# Substitutions in a minibinder against uroporphyrin-III methyltransferase

The site on *Alicyclobacillus* uroporphyrin-III methyltransferase poses a problem of mixed chemistry: aromatic and methionine side chains lie among acidic and basic residues, across helices, strands and loops. Here a 63-residue helical minibinder is altered stepwise against this surface, and each substitution is compared with the current lead, the best design so far. All structures and binding outcomes described are computed, and none is measured.

Target sequence: MTISIKRIYTPIDKTDGFRVLVDRLWPRGISKDNARLDMWAKELAPSTELRTWFHANTNEFAQFRERYRAELLSSEEARETMHQLERMAAAGPVTLLYSSRFEPENNASVLAELIQEKTFEPPCDDV

Starting binder sequence: QEYEEESEEERRERIRKFFRNFLEYLKKHGLLNKKPLEDFAKKFGPRMRELFLEVLEEFFKEQ

Modelled complex:
């Protein structure tokens, strides 16, 4: 399974594979055409409330990570999308794009970790 | 050179291969279902949705 994270402002490379934006808001300073985005998965972005809280509490990444994972796992839509991204990543490269300048303390890092753990369940089934 | 820049035709071919690999993976694992995949395609941008649905139709015709 090949899943990577990459800042959306980093030059595009064909090795990125399937390019998925995981921020809620469109990044400033880049056009849709230049981004060459294949999918915009807003349902995988942190809630506005959590993002705002973390901006005011940047030293609390561990709490951000815990709360963001809980948001993802409590959302049926998010779980279904993560599951499909996992399956796509098994078939070829998938890159999660984000705009934050912080690494590894960002939403894309947490999301990639969760998908790679294979610990989330598909909707309605646990086997 | 091909490593520096990818033409639009080359990009479409690469993505078509990616989508076919994805559908083959789903088939291999008993997860290939047309309607759920058509619903999933709604999350793509218009150009990628069109391409995915084209590949999906071709793939199912081959089955």

## Step 1: L26V

L26V leaves predicted binding about the same and is not kept. Leu26, in binder helix 1, rests against target Arg87, which the shorter valine only grazes. Backbone hydrogen bonds appear elsewhere, to target Asp38 and Trp40, and may offset the lost packing.

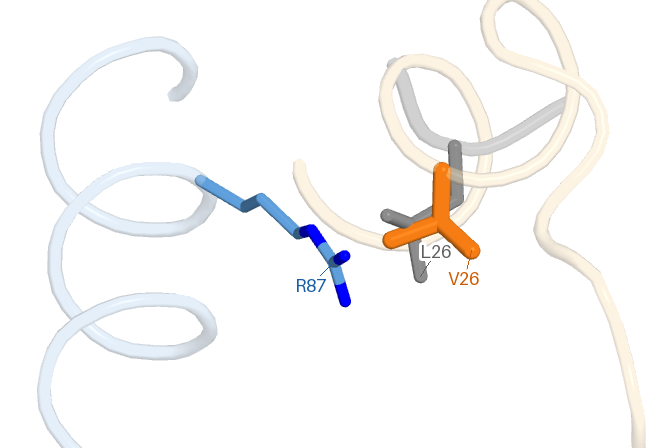
L26V beside target Arg87, with the old side chain gray, the new one orange and target residues blue. Dashes in these pictures mark polar contacts in a single prediction; the description keeps to bonds found in a majority of the models.

## Step 2: K43Q

With K43Q, predicted affinity falls. Lys43, in binder helix 2, lies against target Met39 and forms salt bridges with Glu43 and Glu77. Glutamine instead hydrogen-bonds to target Glu43 and Thr81, apparently a poor exchange for a positive charge near these carboxylates. Lysine stays.

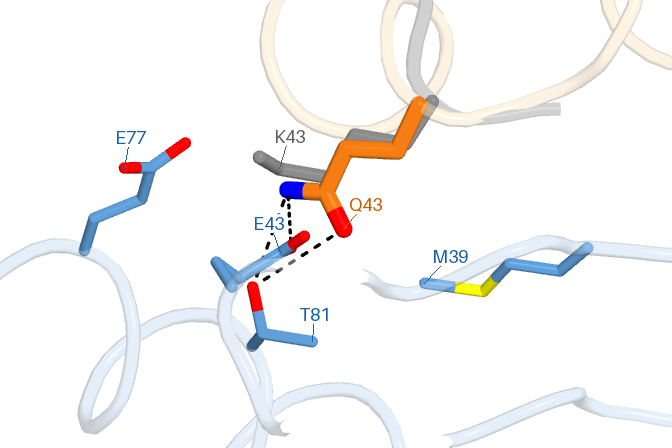
K43Q with target Met39, Glu43, Glu77 and Thr81.

## Step 3: F18W

F18W makes predicted binding far weaker and is discarded. Binder Phe18, in helix 1, nestles among the target's Phe18, Met88, Gly92 and Val94. The larger indole may not fit there, although the variant cannot be placed reliably enough to tell.

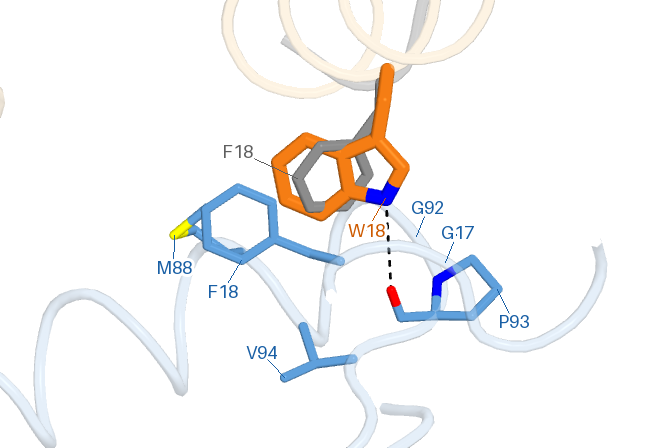
F18W among target Phe18, Met88, Gly92 and Val94.

## Step 4: F40H

Predicted affinity falls steeply with F40H. Phe40, in binder helix 2, covers target Met39, Gln84 and Met88, whereas the histidine variant has no dependable bound arrangement. A smaller, more polar ring probably suits the methionines poorly, and phenylalanine is retained.

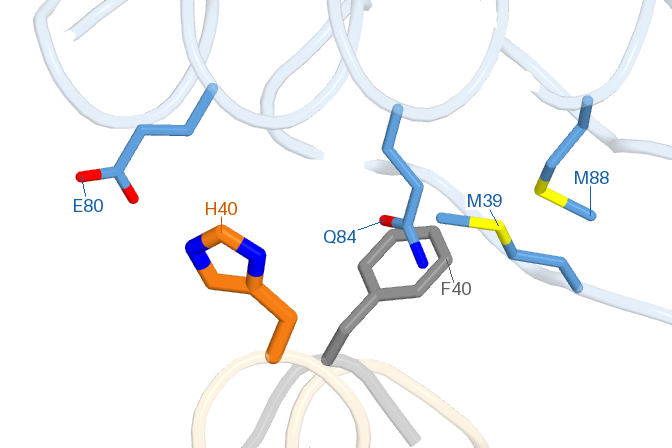
F40H near target Met39, Gln84 and Met88.

## Step 5: K43R

K43R gives much weaker predicted binding and is dropped. Arginine preserves the contact with target Met39 and the salt bridge to Glu43, but loses the bridge to Glu77. Glutamine also lacks that bridge, suggesting that the placement of the charge matters. The contacts do not explain why arginine fares worse than glutamine.

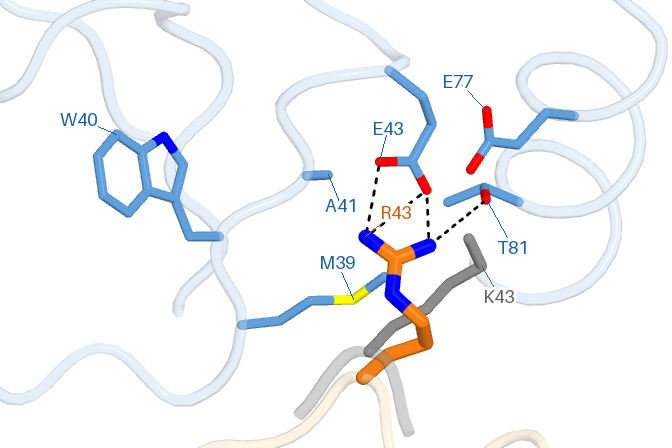
K43R with target Met39, Glu43 and Glu77.

## Step 6: F40K

F40K causes a large fall in predicted affinity, so binder Phe40 stays. No trustworthy placement on the target emerges. As with histidine, the likely cost is lost nonpolar cover for target Met39 and Met88, here compounded by a charge that is expensive to remove from water.

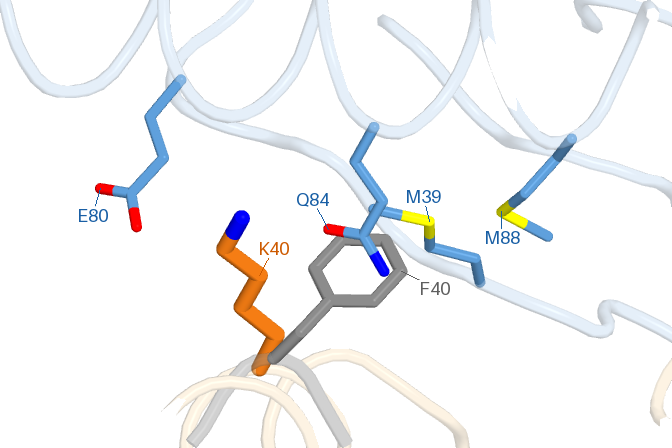
F40K near target Met39, Glu80, Gln84 and Met88.

## Step 7: I15Q

With I15Q, predicted affinity rises, and the variant becomes the current lead. At this position in binder helix 1, both isoleucine and glutamine only brush target Asp38. Elsewhere, binder Gly45 gains a main-chain hydrogen bond with that aspartate, binder Arg11 loses its salt bridge to it, and binder Phe18 loses contact with target Val94. An amide may suit the acidic neighbourhood better than a hydrocarbon, but the direct contacts do not account for the gain.

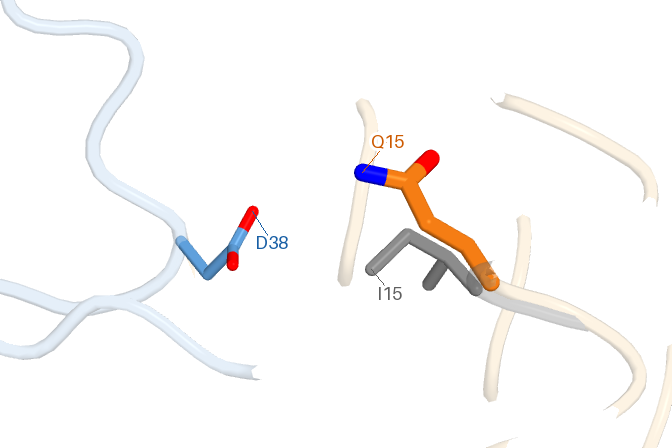
I15Q beside target Asp38.

## Step 8: F18L

Predicted binding is weaker with F18L, which is not adopted. Leucine still meets target Phe18 and Met88 but trades Gly92 for Gly17. Together with the tryptophan result, this suggests a space matched to the size and flatness of a phenyl ring.

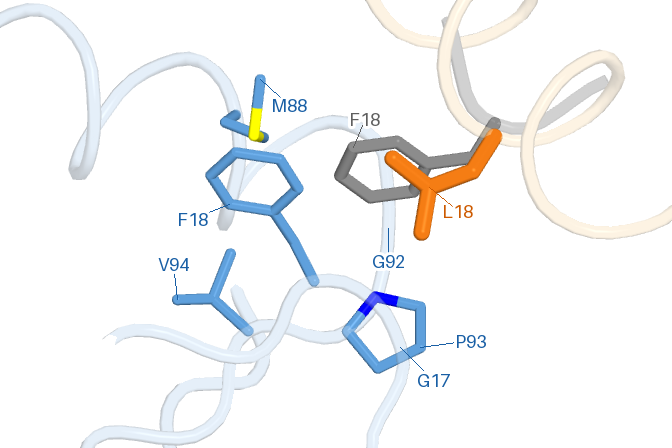
F18L among target Gly17, Phe18, Met88 and Gly92.

## Step 9: G45Y

G45Y has no clear effect on predicted affinity and is not kept. Gly45, in the loop between binder helices 2 and 3, pairs its backbone with that of target Asp38. Tyrosine preserves this bond and spreads over target Leu37, Asp38, Met39 and Trp40. There seems to be room for a side chain, though added contact alone brings no evident benefit.

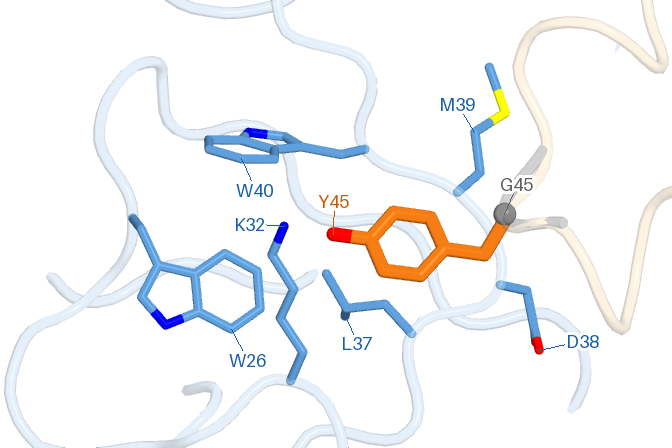
G45Y along target Leu37, Asp38, Met39 and Trp40.

## Step 10: M48N

M48N weakens predicted binding and is set aside. Met48, in binder helix 3, touches target Phe18 and Asp38. Asparagine hydrogen-bonds to the aspartate but leaves the aromatic ring, and packing elsewhere against target Lys14, Arg36 and Met88 is also lost. The new bond apparently does not repay these losses.

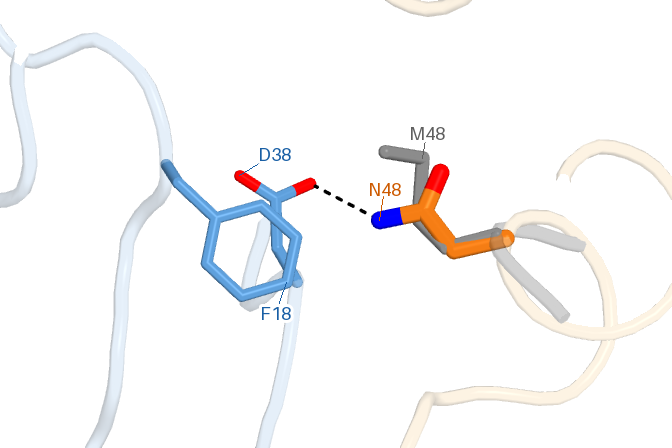
M48N with target Phe18 and Asp38.

## Step 11: D39E

Predicted affinity is essentially unchanged by D39E. Neither acid makes a lasting target contact from this position in binder helix 2, which probably explains why an extra methylene matters little. The current lead stands.

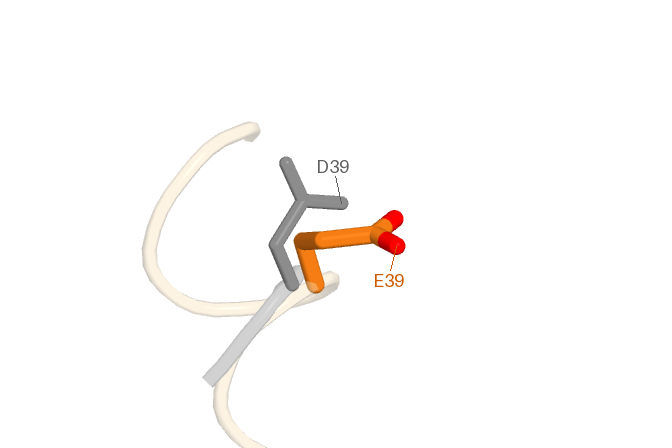
D39E, with no target residue near enough to be drawn.

## Step 12: F40W

F40W holds predicted binding roughly level and is not carried forward. Tryptophan maintains contact with target Met39, Gln84 and Met88 and reaches Thr81, while binder Phe19 loses touch with target Met88. Set against histidine and lysine, this suggests that position 40 needs a large, mostly nonpolar ring but allows some latitude in size.

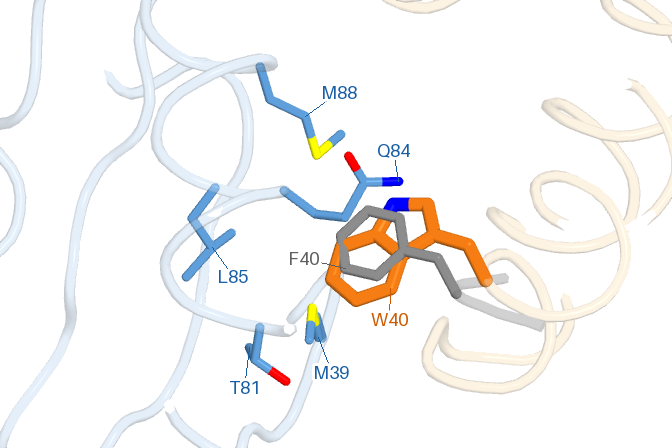
F40W with target Met39, Thr81, Gln84 and Met88.

## Step 13: E6D

E6D makes little difference to predicted binding, and glutamate stays. In the binder's N-terminal loop, either residue merely skims target Lys14, so both the charge and the marginal contact are conserved.

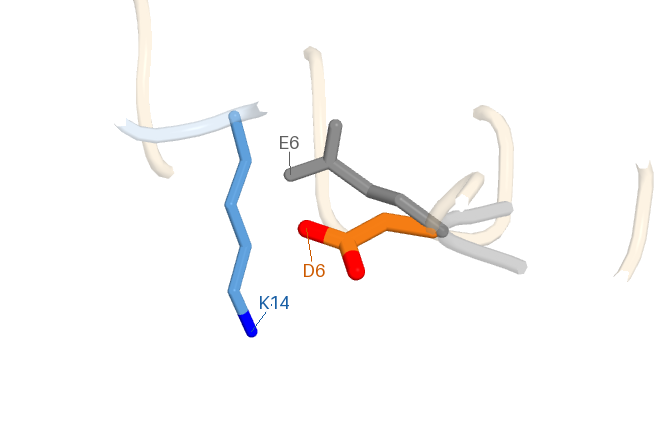
E6D beside target Lys14.

## Step 14: Y3D

With Y3D, predicted affinity stays about where it is, and the current lead is retained. Neither residue engages the target persistently from the binder's N-terminal loop, which likely makes even this drastic change in chemistry tolerable.

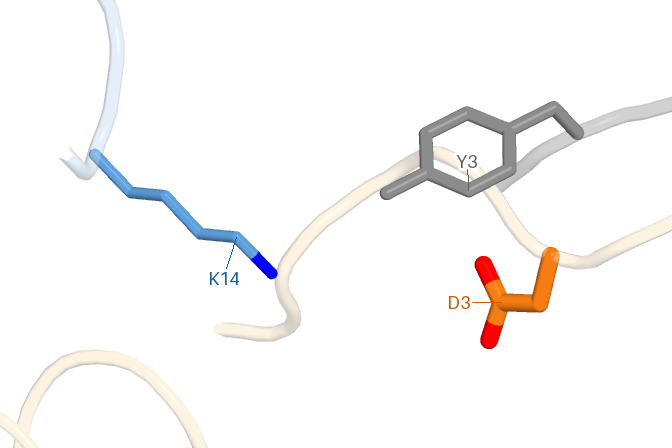
Y3D near target Lys14.

## Step 15: F44I

Predicted binding is far weaker with F44I, which is rejected. Phe44, in the loop after binder helix 2, spans target Phe18 and Met39. Isoleucine reaches only the former, suggesting that its shorter, branched side chain cannot cover the same surface.

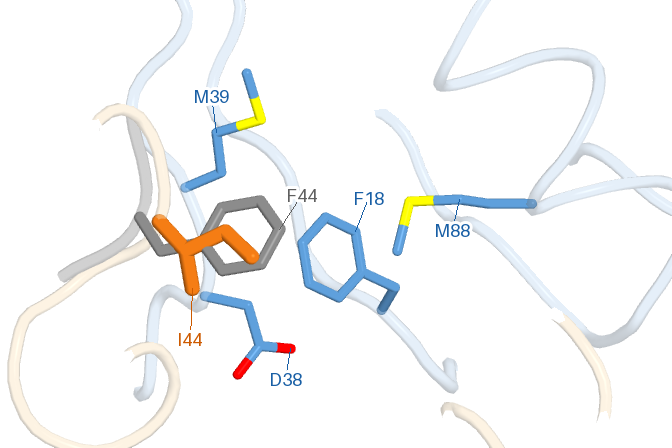
F44I with target Phe18, Asp38, Met39 and Met88.

## Step 16: F19Y

F19Y brings a sharp fall in predicted affinity and is not kept. Phe19, in binder helix 1, sits against target Phe18 and Met88, as does tyrosine, and binder Gln15 gains a hydrogen bond to target Asp38. These contacts do not explain the fall, though burying a hydroxyl in nonpolar surroundings is a plausible cost.

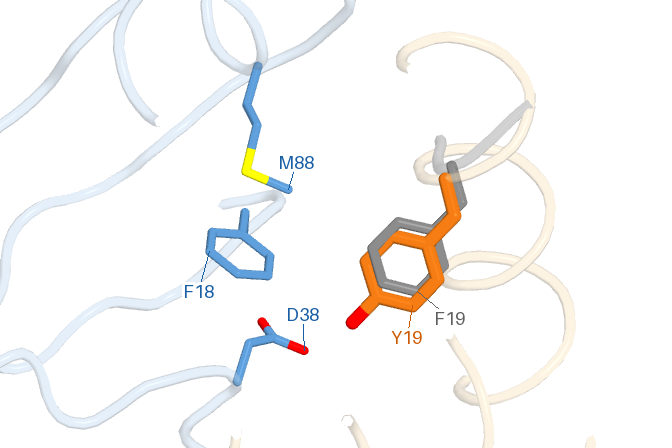
F19Y with target Phe18, Asp38 and Met88.

## Step 17: M48H

With M48H, predicted binding is much weaker, so methionine stays. Like asparagine, histidine hydrogen-bonds to target Asp38 while giving up target Phe18. Both results point to methionine's flexible, nonpolar reach toward the ring as the more valuable interaction.

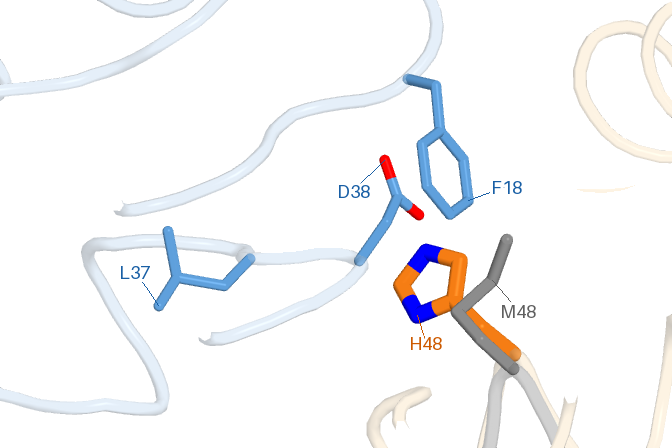
M48H near target Phe18, Leu37 and Asp38.

## Step 18: G45T

Predicted affinity rises with G45T, which joins I15Q in the current lead. Threonine retains glycine's main-chain bond to target Asp38, lies against target Leu37 and Asp38, and adds hydrogen bonds to their backbone. Since tyrosine adds packing without a gain, the benefit plausibly comes from a hydroxyl held close to the main chain, where it can meet the target loop.

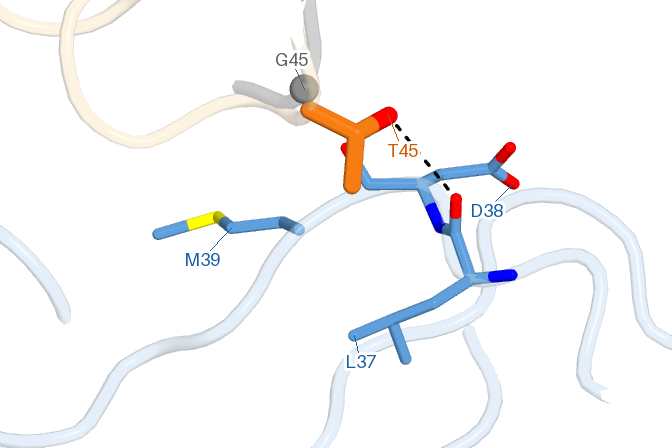
G45T along target Leu37, Asp38 and Met39.

## The I15Q/G45T design

The best design overall is I15Q/G45T. Its predicted binding is far stronger than that of the starting binder, and its interface is modelled with confidence.

Final binder sequence: QEYEEESEEERRERQRKFFRNFLEYLKKHGLLNKKPLEDFAKKFTPRMRELFLEVLEEFFKEQ

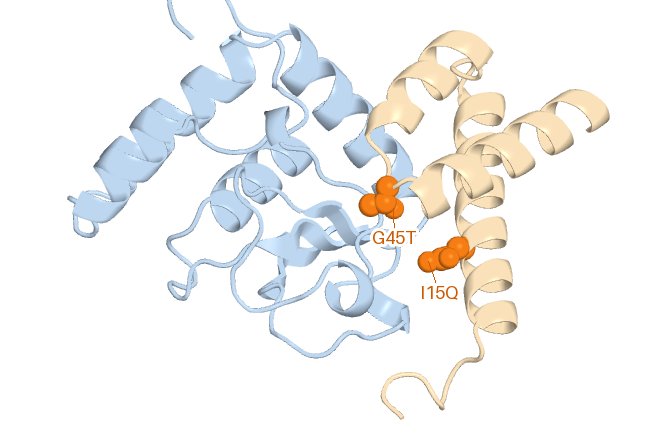
The whole final complex, with the target pale blue, the binder pale orange and the I15Q/G45T side chains as orange spheres.

## What the target wants from a binder

The predictions favor a nonpolar core over target Phe18, Met39 and Met88. On the binder, this means phenylalanine at positions 18, 19 and 44, phenylalanine or tryptophan at 40, and methionine at 48. Around that core, they favor binder Lys43 bridging target Glu43 and Glu77, binder Thr45 bonding to the backbone of target Leu37 and Asp38, and glutamine over isoleucine at binder position 15. The substitutions tried at binder positions 3, 6, 26 and 39 matter little.

The predictions disfavor more polar side chains at binder positions 19, 40 and 48, even where a hydrogen bond is gained. They also argue against tryptophan or leucine at 18, isoleucine at 44, and glutamine or arginine at 43, positions where shape and reach appear to count alongside hydrophobicity or charge.